The target is a DNA-binding NtrC family response regulator from Paenibacillus.

Target sequence: MNAKRTMLVIDDQHGIRMLMHKTFTEMGFNVLLAENGRKGITLFTEASPDIVLLDIKFPGGLDGIETLQELMTLNPRAKVIMMTSYEDHYEECMALGAVDYLEKPFDLEDLKERVERYSASGVQ

Starting minibinder sequence: SEELEEEIEEAAKELLELYAKKYGYKIEDLNFDVKNGVYTAKDEKGREILEQVRKVLEFLMED

In silico complex, binder last:
């Protein structure tokens, strides 16, 4: 009867994908993983996730920022938390519509609380 | 398995780099060898960083 919430993680780091998958599967999410923005956009379109964790990482460019722009174009109500090792993109990400901007590595309990807040339905 | 061990070692390297960067710590001052269980550093700050990485890796290795 109760549908599982879906999380999409877009990050090229294997360790981060493993960590997010284990953490949020244990919290009851259906967790989808993408190693790059292109796969991330495909999964986003197919699954309409309740929340997205998106890295700004730069193996060859600002893939994460371009990915954020595309996600917000596809769904302006998307809940996207940006993940980064770099602080200098905060204003840009928030202006594009991200709901949060966090530095890696996270305090996992803090991240869990934020995810619950942004992905919860019926918050009154 | 040998593939899982390689994945954990890769994850360990990635996590160590992230934690060292977060705390402004030189990664070369951290001795982190998952295979042999060696986790040593020059000072308490380094040891605290290694402990955080170790806890994450233990979590990843749980069933």
């Amino acid at each position: 009867m109760n549908a599982k919430r879906t999380m999409l993680v877009i990050d090229d780091q294997h360790g981060i994908r493993m960590l997010m998958h284990k953490t949020f599967t244990e919290m009851g999410f259906n967790v989808l993983l993408a190693e790059n923005g292109r796969k991330g956009i495909t999964l986003f379109t197919e699954a309409s996730p309740d929340i997205v964790l998106l890295d700004i990482k730069f193996p060859g460019g600002l893939d994460g920022i371009e990915t954020l722009q595309e996600l917000m174009t596809l769904n302006p109500r998307a809940k996207v938390i940006m993940m980064t090792s770099y602080e200098d993109h905060y204003e840009e990400c928030m202006a594009l519509g991200a709901v949060d901007y966090l530095e890696k590595p996270f305090d996992l309990e803090d991240l869990k609380e934020r995810v619950e807040r942004y992905s919860a339905s019926g918050v009154q | 398995s040998e593939e899982l061990e390689e994945e954990i070692e890769e994850a360990a390297k990635e996590l160590l780099e992230l934690y060292a960067k977060k705390y402004g710590y030189k990664i070369e001052d951290l001795n982190f060898d998952v295979k042999n269980g060696v986790y040593t550093a020059k000072d308490e700050k380094g040891r605290e960083i290694l402990e955080q990485v170790r806890k994450v890796l233990e979590f990843l290795m749980e069933d």

Every structure and binding outcome here is a computer prediction, not a measurement.

## Mutant 1: K22M+E62Q

Problem: Is K22M+E62Q predicted to bind more strongly or more weakly than the starting design, our first parent sequence?

Solution: Far more weakly. In the parent, binder K22 in helix 1 rests against target P105, and the backbone of E62, in the tail, hydrogen bonds to the target's own K22. With both charges removed, the binder cannot be placed reliably, so neither swap can be singled out. The parent stays.

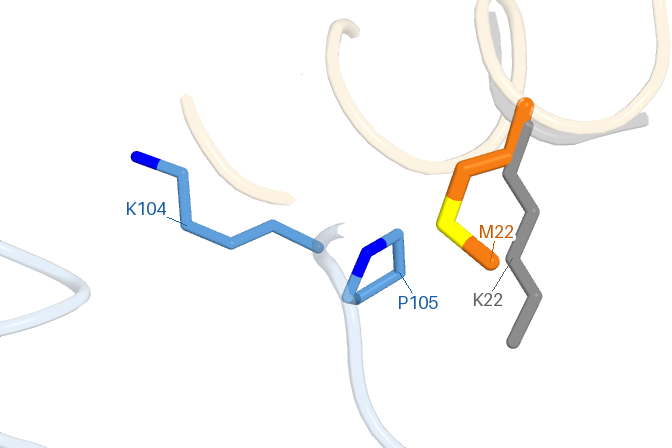
K22M laid onto the parent's pose near target K104 and P105, with the old side chain gray, the new one orange and target residues blue. These views use one predicted model apiece and draw its polar contacts as dashes; a bond that most other predictions lack is treated as absent in the text.

## Mutant 2: F59Y+E62S

Problem: How does F59Y+E62S alter the way the binder recognises the target?

Solution: Predicted recognition improves. Binder F59, in helix 2, lies against target L19, K22, T23 and E26. Tyrosine keeps the aromatic ring, reaches target L108 and adds hydrogen bonds to T23 and E26. A ring tipped with a hydroxyl plausibly suits this partly greasy, partly polar patch, though the swaps are not tested separately. Binder S62 keeps the backbone bond to target K22. Both swaps enter the parent sequence.

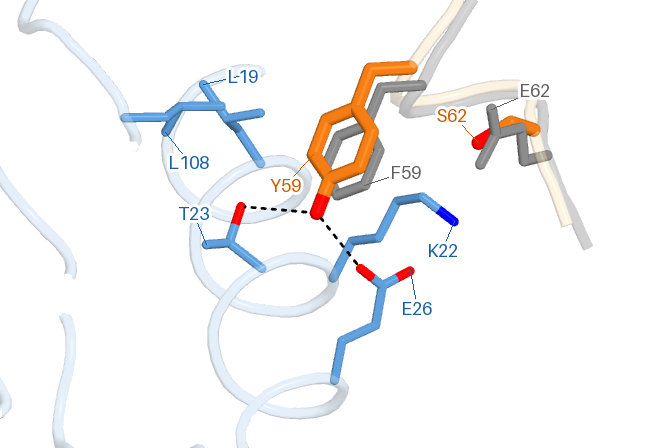
F59Y+E62S beside target L19, K22, T23, E26 and L108.

## Mutant 3: E14H+K22F

Problem: True or false: E14H+K22F strengthens predicted binding.

Solution: False; modelled binding gets much weaker. Binder E14, in helix 1, touches target Q13 and H14 and hydrogen bonds to the backbone of H14 and G15. These begin a target helix, where exposed backbone NH groups welcome a carboxylate. Histidine probably substitutes poorly, but the binder lysine beside target P105 also changes, and the mutant has no dependable pose to inspect. Both swaps are dropped.

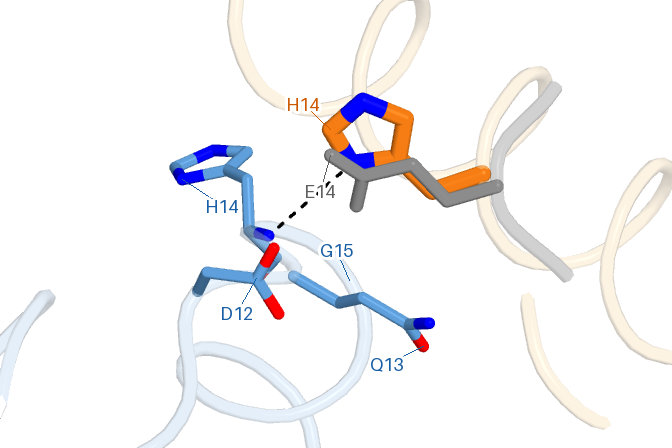
E14H near target D12, Q13, H14 and G15.

## Mutant 4: E10R

Problem: Is E10R a stronger or weaker binder than the parent sequence?

Solution: Neither; it is predicted to be about on par. Position 10 in helix 1 leans on target H14 as either glutamate or arginine, suggesting that this contact cares little about charge. Binder L18 also picks up target Q13, with no clear benefit. The parent keeps E10.

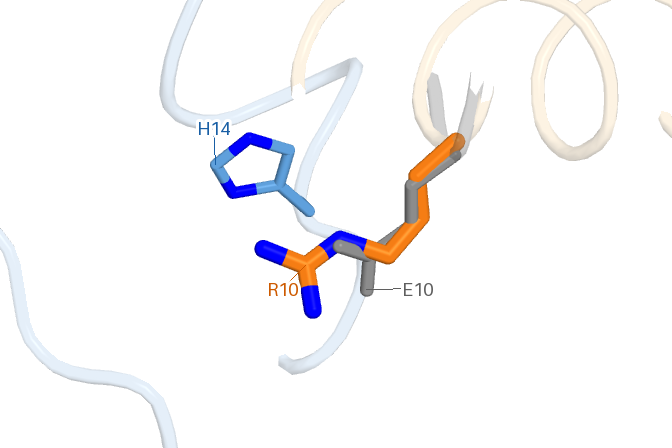
E10R next to target H14.

## Mutant 5: E7V+S62W

Problem: How does E7V+S62W change recognition of the target?

Solution: Predicted recognition worsens sharply. Binder E7, early in helix 1, spans target H14 and M18, while the shorter valine reaches only M18. In the tail, W62 keeps the backbone bond to target K22. Elsewhere, binder Y59 loses target L108 and binder E10 gains a hydrogen bond to target H14. Valine's short reach or tryptophan's bulk could be responsible, and neither is kept.

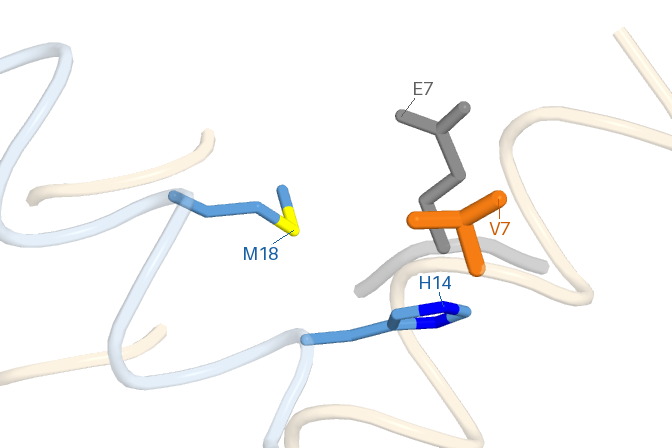
E7V beside target H14 and M18.

## Mutant 6: Y59V

Problem: True or false: Y59V tightens modelled binding to the target.

Solution: False; predicted binding is far weaker. Valine at this helix 2 position still meets target L19 and L108, but gives up contact with K22 and E26 and the hydrogen bonds to T23 and E26. As a lone swap, it shows that position 59 matters, and suggests that covering only the greasy part of the patch is not enough. Y59 stays.

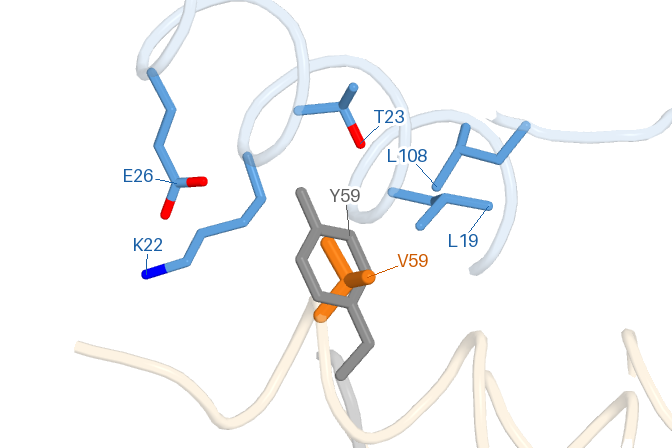
Y59V among target L19, K22, T23, E26 and L108.

## Mutant 7: E14Y+Y19D

Problem: Should we expect E14Y+Y19D to bind more strongly or more weakly than the parent sequence?

Solution: Much more weakly, by prediction. These helix 1 swaps remove the carboxylate that bonds to the backbone of target H14 and G15, and the ring that rests on target P105. Aromatic rings pair well with proline, and a small, charged aspartate offers nothing similar. Either loss could matter, but no trustworthy pose emerges. The parent is unchanged.

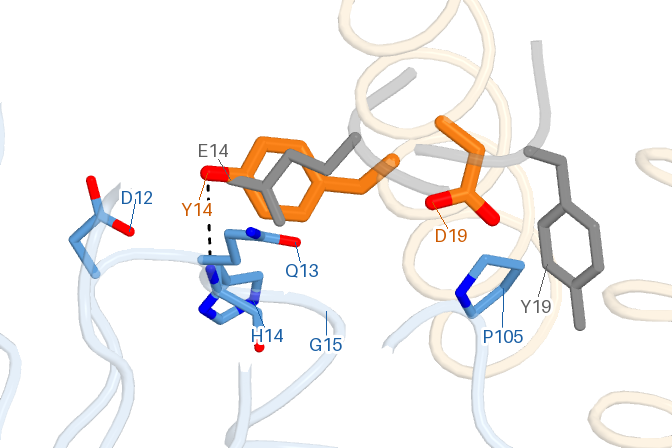
E14Y+Y19D with target D12, Q13, H14, G15 and P105.

## Mutant 8: L15F

Problem: What does L15F do to recognition of the target?

Solution: Modelled recognition improves. Binder L15, in helix 1, makes no lasting contact with the target, whereas phenylalanine reaches target G15, I16 and L19. Glycine has no side chain and leaves room on the helix surface, so the larger ring probably fills that space while meeting the hydrophobic neighbours. F15 joins the parent sequence.

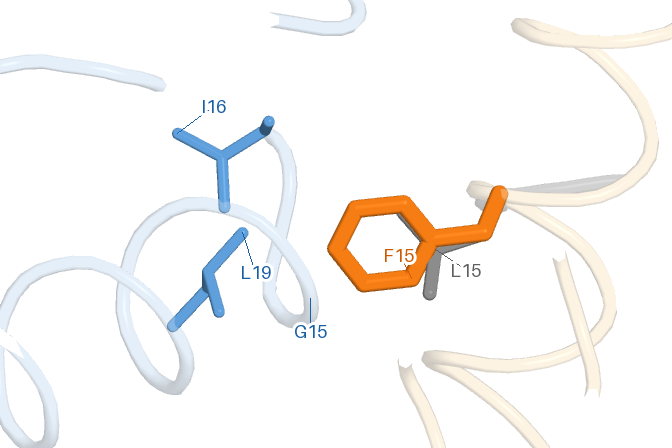
L15F against target G15, I16 and L19.

## Mutant 9: E10R

Problem: True or false: with F15 in place, E10R strengthens predicted binding.

Solution: False; computed binding is essentially unchanged. Arginine again takes over glutamate's contact with target H14, and binder L18 again gains target Q13. The new ring further along helix 1 does not appear to change what position 10 needs, and E10 remains.

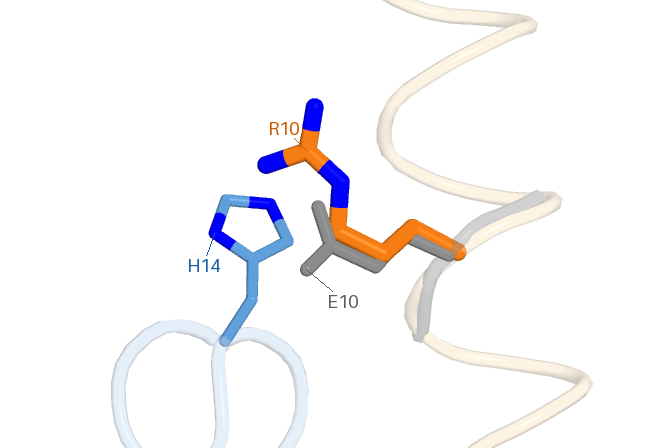
E10R alongside target H14.

## Mutant 10: F15H+S62E

Problem: Is F15H+S62E a stronger or weaker binder than the parent sequence?

Solution: Weaker, in the prediction. Histidine at binder position 15 still touches target G15 but loses I16 and L19, while the tail's backbone bond to target K22 survives the return to glutamate. A smaller, more polar ring on a hydrophobic patch is the likelier cause, although S62E may contribute. Neither swap is carried forward.

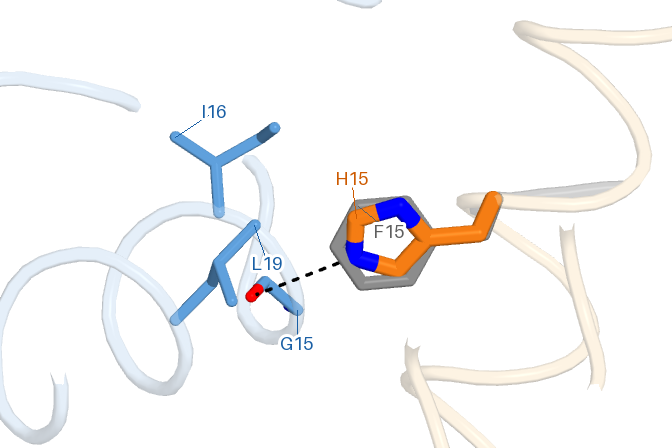
F15H near target G15, I16 and L19.

## Mutant 11: L4A+L60F

Problem: How does L4A+L60F affect the way the binder recognises the target?

Solution: Predicted recognition becomes much worse. Binder L4, in helix 1, only grazes target M18, and alanine makes no consistent contact. Binder L60, in helix 2, sits against target M18 and L19, but phenylalanine keeps only M18. Binder E7 also loses M18. The pair seems to disturb the fit around this methionine, though the blame cannot be divided. Both leucines stay.

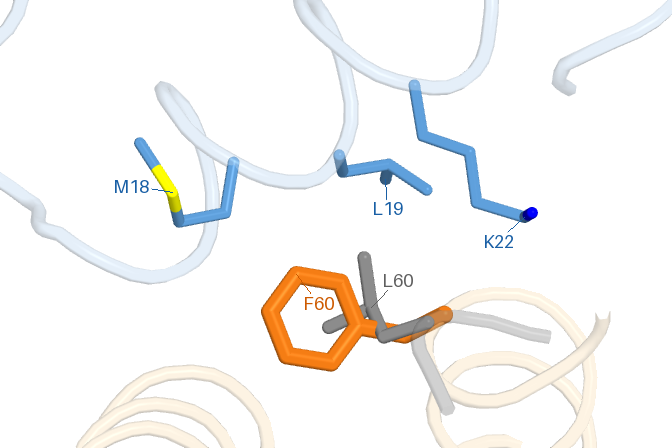
L60F beside target M18, L19 and K22.

## Mutant 12: E10R+A20S

Problem: True or false: E10R+A20S improves modelled binding.

Solution: False; predicted binding stays about the same. Binder R10 keeps the contact with target H14 and adds a hydrogen bond to it, but also brings its positive charge close to target R17, so the effects may cancel. Position 20, also in helix 1, has no regular target partner as alanine or serine. The parent stands.

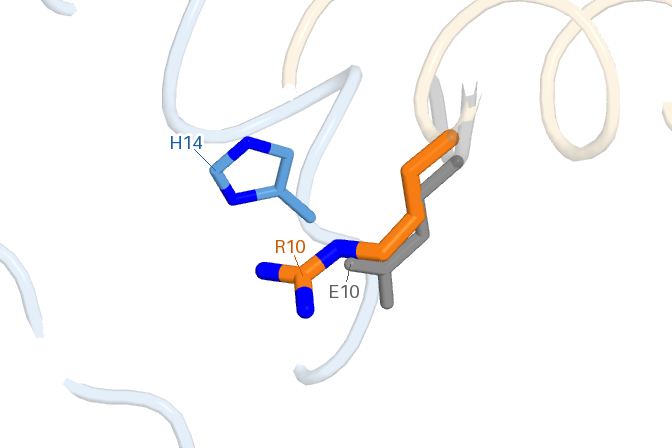
E10R with target H14.

## Mutant 13: E7Q

Problem: Is E7Q expected to bind more strongly or more weakly than the parent sequence?

Solution: Neither; the two are predicted to be roughly level. Glutamine has glutamate's length without its charge, and still spans target H14 and M18 from helix 1. Reach may matter more than charge here, which would also fit the earlier mutant carrying valine. The parent retains E7.

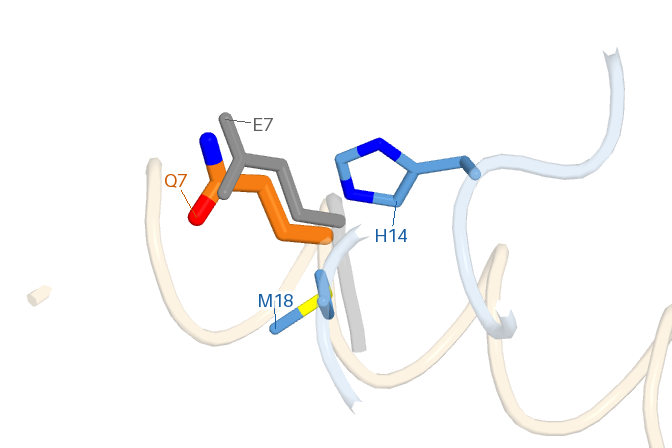
E7Q next to target H14 and M18.

## Mutant 14: F32L+D63N

Problem: How does F32L+D63N alter recognition of the target?

Solution: Computed recognition improves. Binder position 32, in a strand, has no persistent target contact before or after, and the last residue only brushes target K22 as either aspartate or asparagine. Binder L18 gains target Q13, but that also happens in mutants with no benefit. The contacts do not explain this result. Both swaps pass into the parent sequence.

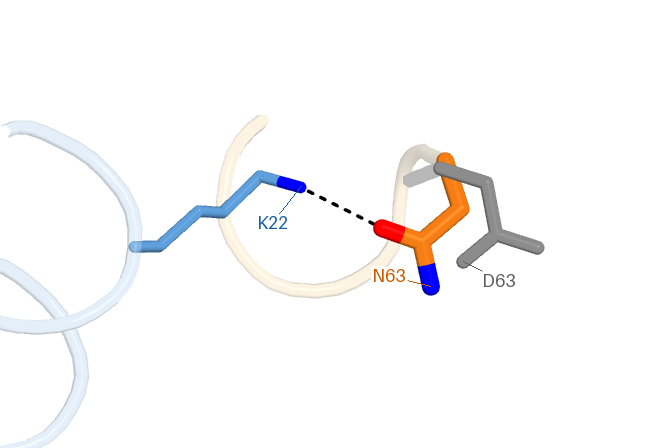
D63N near target K22.

## Mutant 15: E10R

Problem: True or false: E10R strengthens the predicted binding of this updated parent.

Solution: False; modelled binding is much as before. Arginine preserves the contact with target H14 but sits near the like charge of target R17, and binder L18 slips away from target Q13. Position 10 again appears to tolerate the reversal without profiting from it, so E10 is kept.

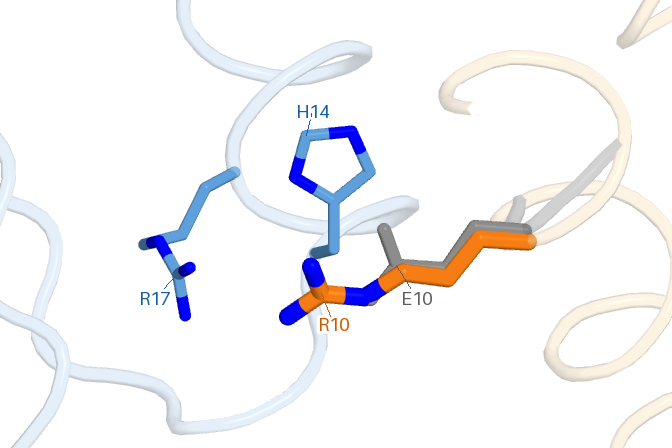
E10R beside target H14 and R17.

## Mutant 16: E7Q

Problem: With L32 and N63 present, is E7Q a stronger or weaker binder than the parent sequence?

Solution: Neither; predicted binding is about equal. Glutamine holds the same contacts with target H14 and M18, while binder L18 trades target Q13 for P105. The charge at position 7 again looks dispensable, but removing it brings no clear gain and the parent stays.

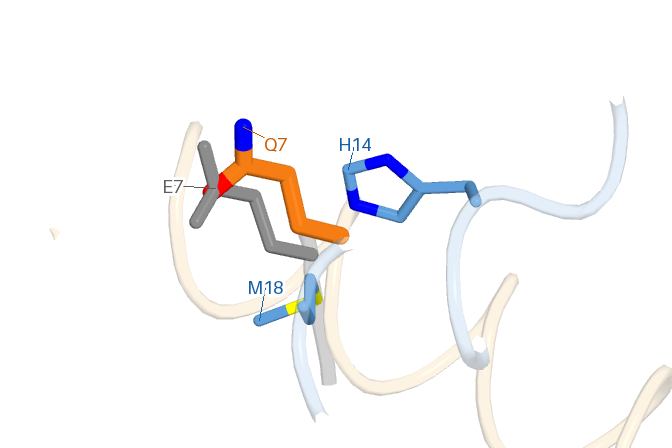
E7Q against target H14 and M18.

## Mutant 17: E10R+N36D

Problem: What happens to recognition of the target with E10R+N36D?

Solution: Predicted recognition worsens. Binder R10 still meets target H14, and loop position 36 has no stable target contact in either form. Elsewhere, binder E7 loses target M18, and binder L18 loses target Q13 and I16 while gaining P105. Since E10R alone is neutral on this parent, an indirect effect of N36D, or of the combination, seems likely. Both are discarded.

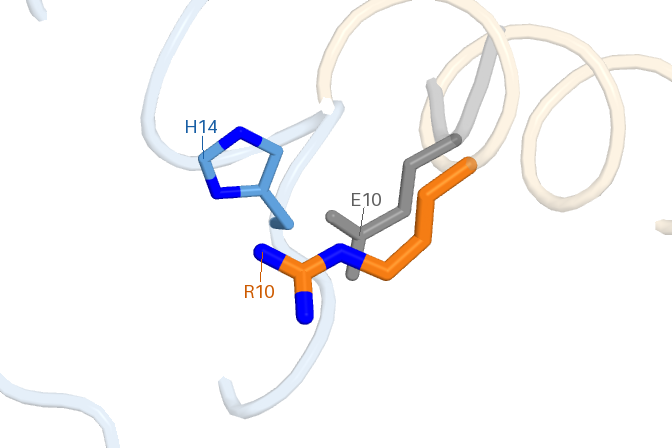
E10R near target H14.

## Mutant 18: E14R+F15W

Problem: True or false: E14R+F15W strengthens computed binding.

Solution: False; predicted binding gets far weaker. Arginine puts a positive charge where binder E14 accepts hydrogen bonds from the backbone of target H14 and G15. Tryptophan may also be too large for the spot F15 occupies on target G15, I16 and L19. Both explanations are tentative, since the mutant finds no convincing placement. Neither swap is adopted.

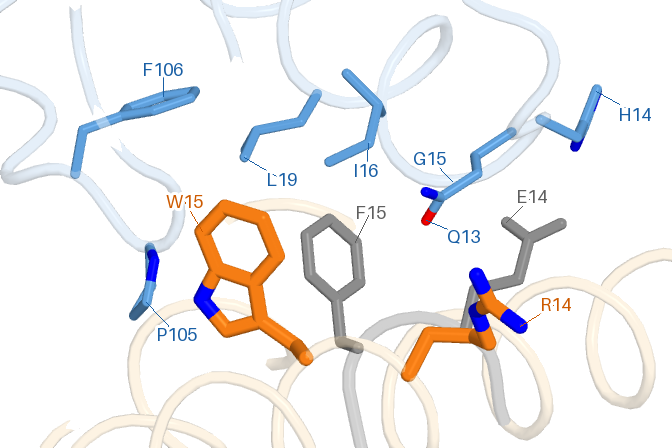
E14R+F15W with target Q13, H14, G15, I16, L19, P105 and F106.

## What this target wants

The best design is mutant 14, which carries L15F+F32L+F59Y+E62S+D63N and is predicted to bind far better than the start.

Final sequence: SEELEEEIEEAAKEFLELYAKKYGYKIEDLNLDVKNGVYTAKDEKGREILEQVRKVLEYLMSN

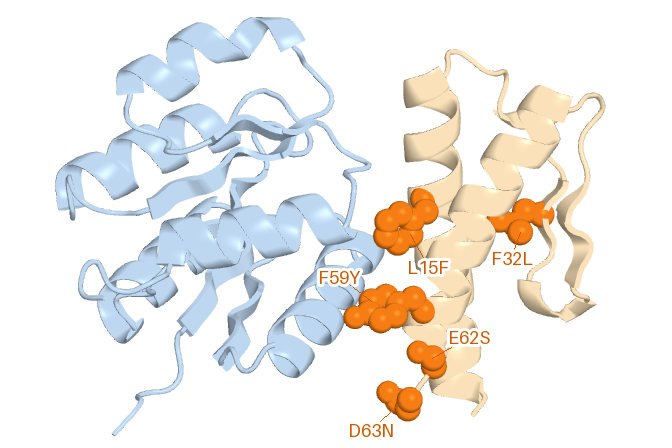
The whole final complex, with the target pale blue, the binder pale orange and side chains that differ from the start as orange spheres.

The predictions favor aromatic side chains along the target helix that includes H14 to E26. Binder F15 covers target G15, I16 and L19, while binder Y59 combines hydrophobic contact at target L19 and L108 with hydrogen bonds to T23 and E26. Single swaps support both positions.

They also favor keeping glutamate at binder position 14, facing the start of that helix, leucine at 60 against target M18 and L19, and binder Y19 and K22 against target P105, although this evidence comes from paired swaps. Binder L18, K21 and V56 also line the interface but are never varied. Charge appears to matter less at position 7, which accepts glutamate or glutamine, and at 10, which accepts glutamate or arginine. Position 62 bonds through its backbone, and a small serine serves.

The predictions argue against shrinking Y59 to valine and, less directly, against replacing E14, putting a polar or oversized ring at 15, shortening 7, or adding bulk at 60 or 62. Positions with little or no target contact deserve attention too, since swaps there accompany both a gain and a loss in predicted binding.